A nanobody against a chloroplast methyltransferase, mutant by mutant

The starting design is a 120-residue nanobody that sets all three CDR loops against an acidic loop and the neighboring strands and helix of its target, chloroplastic 2-phytyl-1,4-beta-naphthoquinone methyltransferase from flowering plants. Nothing here has been measured: the structures and the effects on binding all come from a model.

Target: MAALLGIVSPVTFTGKHPVNSRSRRRTVVKCSNERRILFNRIAPVYDNLNDLLSLGQHRIWKNMAVSWSGAKKGDYVLDLCCGSGDLAFLLSEKVGSTGKVMGLDFSSEQLAVAATRQSLKARSCYKCIEWIEGDAIDLPFDDCEFDAVTMGYGLRNVVDRLRAMKEMYRVLKPGSRVSILDFNKSNQSVTTFMQGWMIDNVVVPVATVYDLAKEYEYLKYSINGYLTGEELETLALEAGFSSACHYEISGGFMGNLVAMR

Starting nanobody: EVQLVESGGGLVQPGGSLTLSCAASGFTFSYRSMAWYRQAPGKKRELVAGISIFGRTYYDDSVKGRFTISRDNAKNSVYLQMNSLRAEDTAVYYCARVHKKWGEWIVDVWGQGTLVTVSS

Numbering runs sequentially along each chain, without an antibody scheme. In CDR1, S30 and S33 hydrogen-bond to target E130 and D142, respectively. CDR2 puts F54 into a largely hydrophobic patch, while S52 and R56 hold target E145. CDR3 lays its backbone along target D142 and D143, with K101 and W102 against target R170. Each mutant is compared with the reference, the best design so far, beginning with this one.

What does K101N do? The binder's lysine forms salt bridges with target D138 and E167 and rests against R170, despite their like charges.

Result: Binding is predicted to weaken greatly. The model finds no reliable placement for the mutant, so its contacts cannot be read. A short, neutral amide probably cannot replace a long side chain that reaches acidic partners.

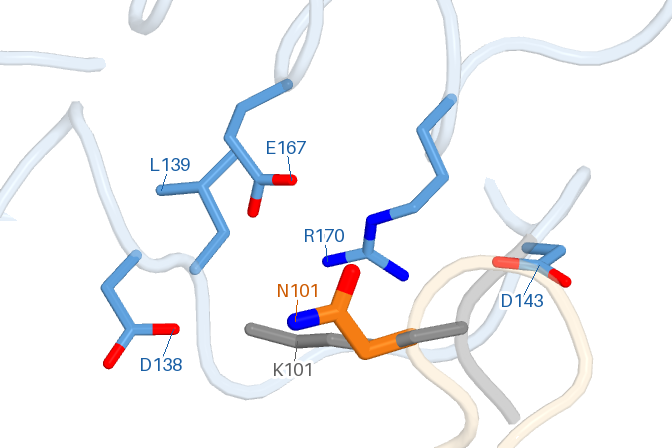
K101N, with the old side chain gray, the new one orange, and target residues including D138, E167 and R170 blue. The close-ups each come from a single predicted structure, whose polar contacts are dashed; the text goes by what most predictions agree on, which may be fewer bonds.

How about W102N next door? This tryptophan lies against target Y169 and R170, and its backbone bonds to D143.

Result: The mutant is less likely to bind, by the model. Asparagine keeps the backbone bond but gives up the packing, suggesting that the helix needs a broad side chain to cover it.

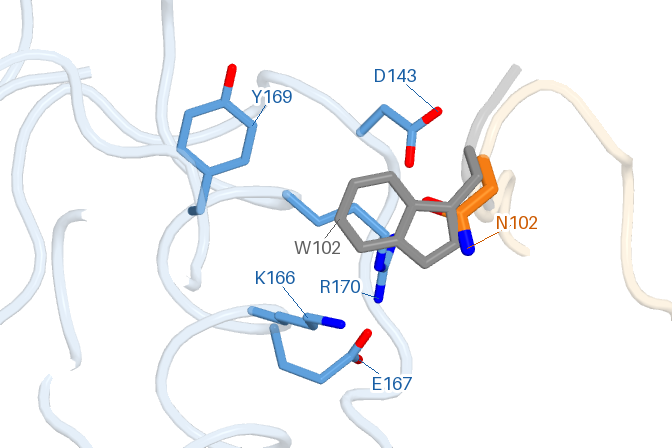
W102N beside target D143, Y169 and R170.

What happens when F54Y adds a hydroxyl? The phenylalanine nestles among target Y76, K100, M102, E145 and F146.

Result: Predicted binding is about the same, and the reference keeps F54. The nanobody shifts, and tyrosine touches only target E145, bonding to its backbone. New CDR1 contacts with target E130 and K100 may help offset the lost packing.

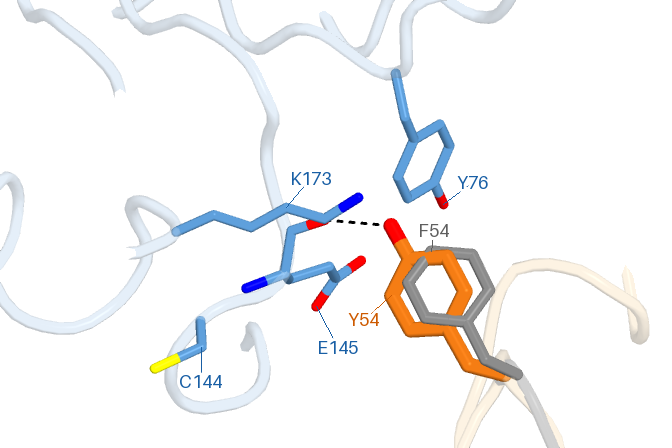
F54Y near target Y76 and E145, with the old binder overlaid on the new pose.

What about R56W? This CDR2 arginine pairs with target E145 and bonds to the backbone of C144, though it sits near the positive K173.

Result: The substitution is predicted to weaken binding. Tryptophan only grazes E145, so losing the polar bonds apparently outweighs any relief from repulsion.

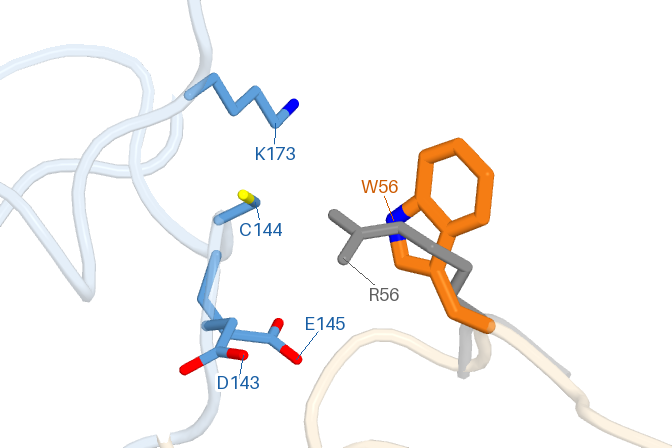
R56W beside target C144, E145 and K173.

How do S52N and F54L fare together? In CDR2, the serine bonds to target E145 and the phenylalanine fills the patch around target M102.

Result: The model makes this pair less likely to bind. Asparagine just brushes target D142, leucine finds no lasting contact, and binder R56 loses its bonds. Leucine may be too small for the patch, but this mutant cannot separate the two effects.

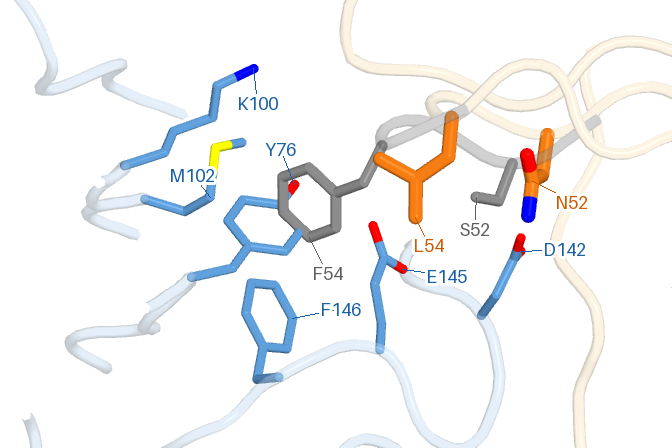
S52N and F54L with target Y76, M102, D142, E145 and F146.

What do T28R and Y31T do in CDR1? T28 has no regular partner on the target, while Y31 leans on target I132.

Result: Together they are predicted to strengthen binding, and both enter the reference. R28 forms a salt bridge with target E130 and bonds to the backbone of W131, while T31 fits against E130 and I132. Fuller engagement of this strand plausibly helps, though neither substitution can be credited alone.

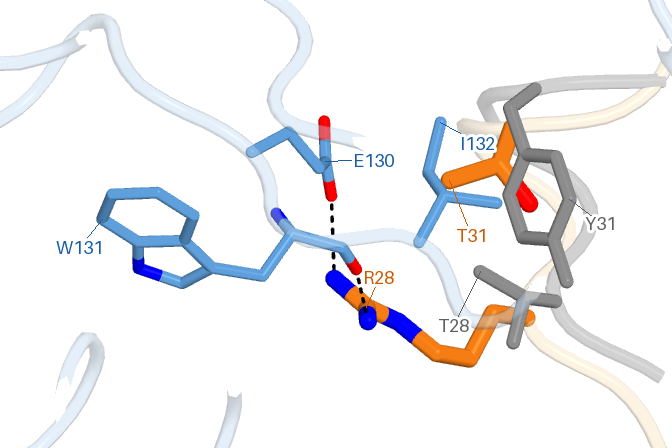
T28R and Y31T along target E130, W131 and I132.

Does K100R in the binder's CDR3 matter? The lysine rests on target D142, and its backbone bonds to D142, D143 and R170.

Result: By the model, the mutant is more likely to bind, so R100 is carried forward. Arginine makes the same contacts, which leaves the gain without a clear explanation. Elsewhere, binder I53 now touches target E145, and binder K101 no longer holds its charge close to target R170. Either might contribute.

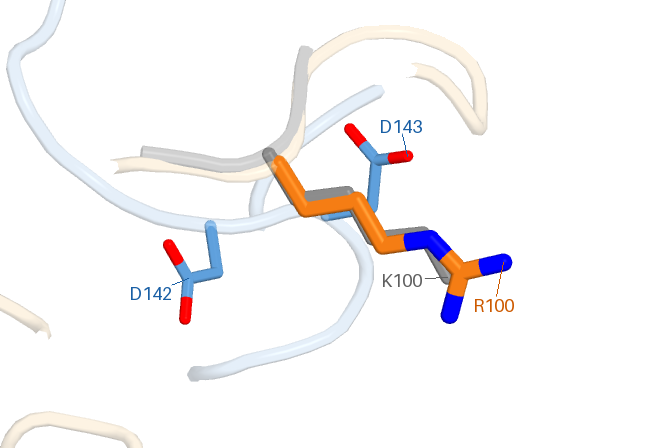
Binder K100R beside target D142 and D143.

What does S52N do alone? The binder's serine again starts with a hydrogen bond to target E145.

Result: Predicted binding weakens. Asparagine bonds to E145 and presses against it, but binder S30 loses target E130 and binder I53 loses E145. The extra bulk may nudge the loops out of position.

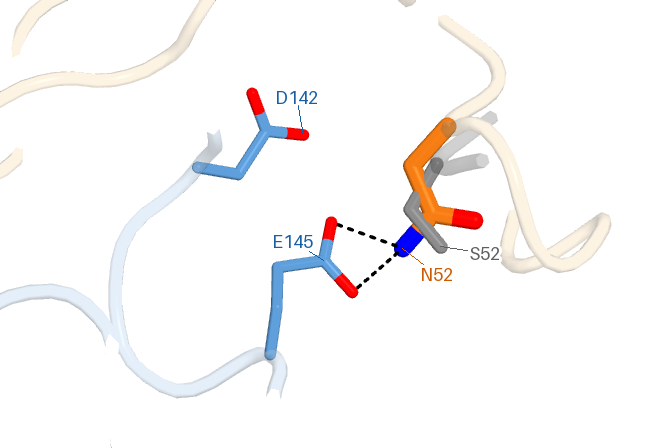
S52N near target D142 and E145.

And V98A, at the base of CDR3? The valine makes only glancing contact with target D142.

Result: Alanine is predicted to strengthen binding and joins the reference. It has no persistent target contact. Meanwhile, binder I53 and R56 let go of target E145, and binder K101 loses its bridge to target E167. These contacts do not explain the gain; perhaps a smaller residue lets CDR3 settle more comfortably.

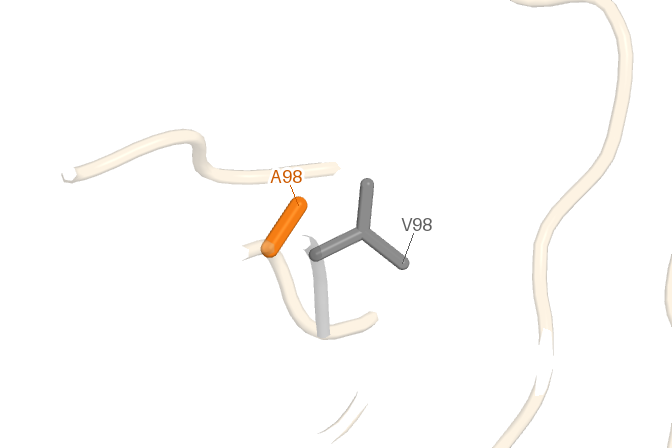
V98A, with no target residue near enough to be drawn.

What comes of S33R? This CDR1 serine hydrogen-bonds to target D142.

Result: The mutant is far less likely to bind, by the model. Arginine does form a salt bridge with D142, but binder H99 and R100 lose their packing on target F141 and D142, respectively. The long side chain probably crowds CDR3.

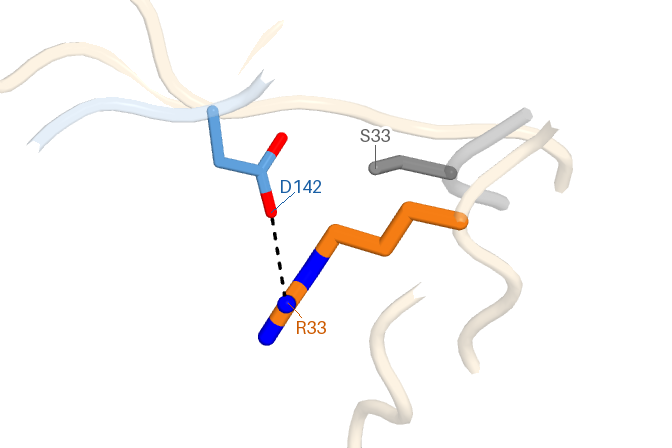
S33R beside target D142.

How does R32W combine with K101T? Binder R32 lies against target P140, while K101 pairs with target D138 and touches R170.

Result: The combination is predicted to weaken binding. Tryptophan keeps the contact with P140 and threonine the one with R170, but the D138 salt bridge disappears. That loss is a likely cause, consistent with K101N, although R32W may share the cost.

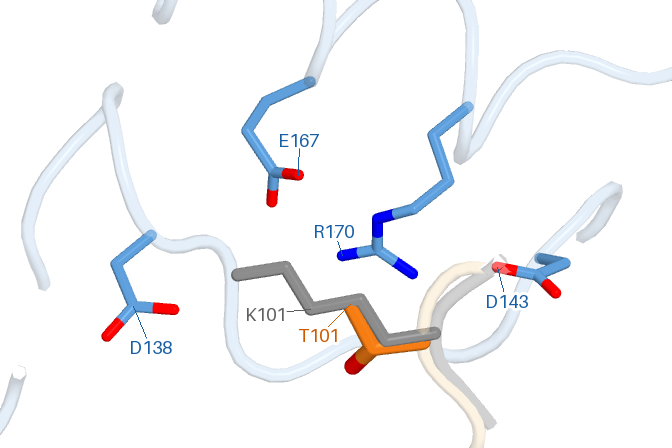
K101T among target D138, D143, E167 and R170.

What if S52H puts a ring in CDR2? The serine's partner is still target E145.

Result: Weaker binding is predicted. Histidine turns to target D142, bonding to it and packing against it, and binder R56 regains its E145 bridge. As with asparagine, added contact does not pay, which suggests that small size matters here.

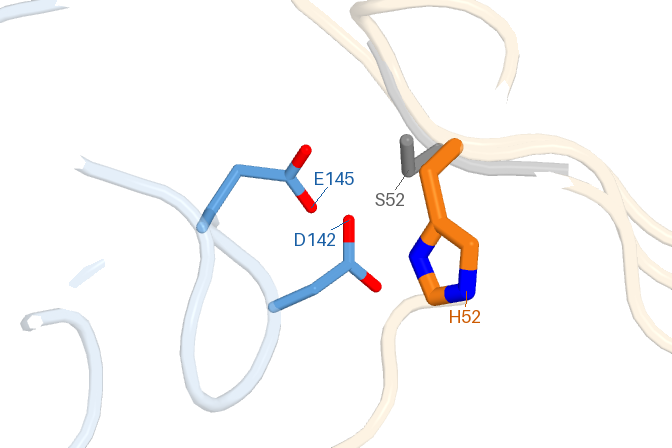
S52H with target D142 and E145.

What changes when S52H comes with H99Y? Binder S52 bonds to target E145, while H99 in CDR3 bonds to the backbone of target L139 and lies against P140 and F141.

Result: Predicted binding falls sharply. H52 now touches D142 and bonds to E145. Y99 keeps the packing but loses the backbone bond, and binder R100 stops packing against D142. Since S52H alone costs less, H99Y seems to add harm in this pairing, possibly through that missing bond.

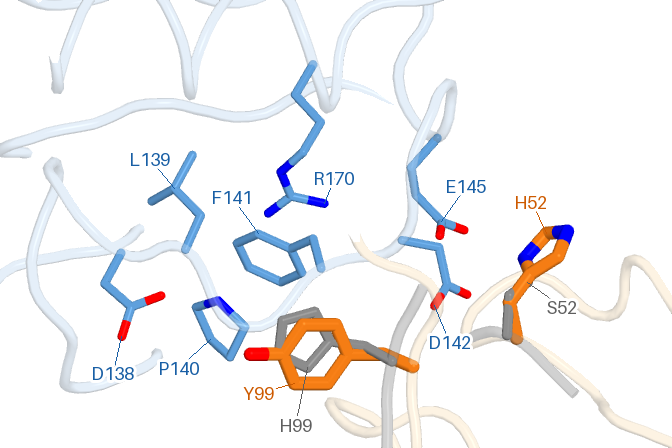
S52H and H99Y along target L139, P140, F141, D142 and E145.

What is the effect of R32Y? The CDR1 arginine rests against target P140.

Result: This mutant is less likely to bind, by the model. Tyrosine scarcely reaches P140, and a new salt bridge from binder R100 to target D143 does not compensate. Arginine's flexibility, or its charge near an acidic surface, may suit this spot better than a ring.

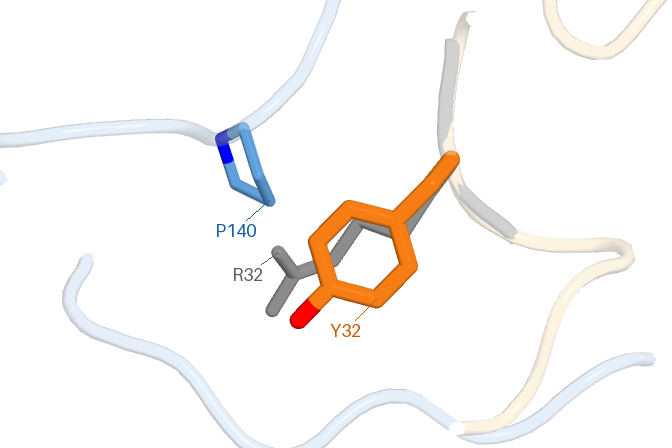
R32Y beside target P140.

The best design overall carries T28R, Y31T, V98A and K100R. It is predicted to be far more likely to bind than the start, and the model places its interface with confidence.

Final nanobody: EVQLVESGGGLVQPGGSLTLSCAASGFRFSTRSMAWYRQAPGKKRELVAGISIFGRTYYDDSVKGRFTISRDNAKNSVYLQMNSLRAEDTAVYYCARAHRKWGEWIVDVWGQGTLVTVSS

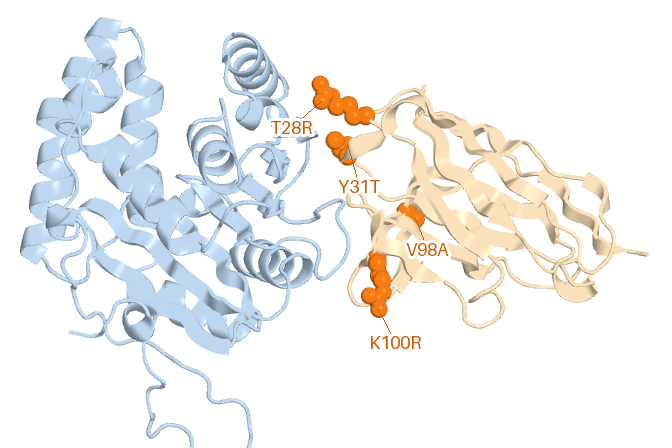
The final complex, with the target pale blue, the nanobody pale orange, and side chains that differ from the start as orange spheres.

What does this target want? The predictions favor a binder that follows the target's acidic loop from D138 to E145, using backbone bonds from CDR3 and small serines at binder positions 33 and 52. In CDR3, they favor alanine at 98, histidine at 99 to bond with the target backbone, arginine at 100, lysine at 101 to reach target D138, and tryptophan at 102 to cover the helix.

Elsewhere on the binder, they favor an aromatic ring at 54 and arginines at 32 and 56. R28 and T31 are supported as a pair, although R28's contacts do not persist in the final model. The changes to avoid are extra bulk at 33 or 52, short neutral residues at 101 or 102, and aromatic replacements at 32, 56 and probably 99. Even on this acidic surface, an added positive charge appears to help only where there is room for it.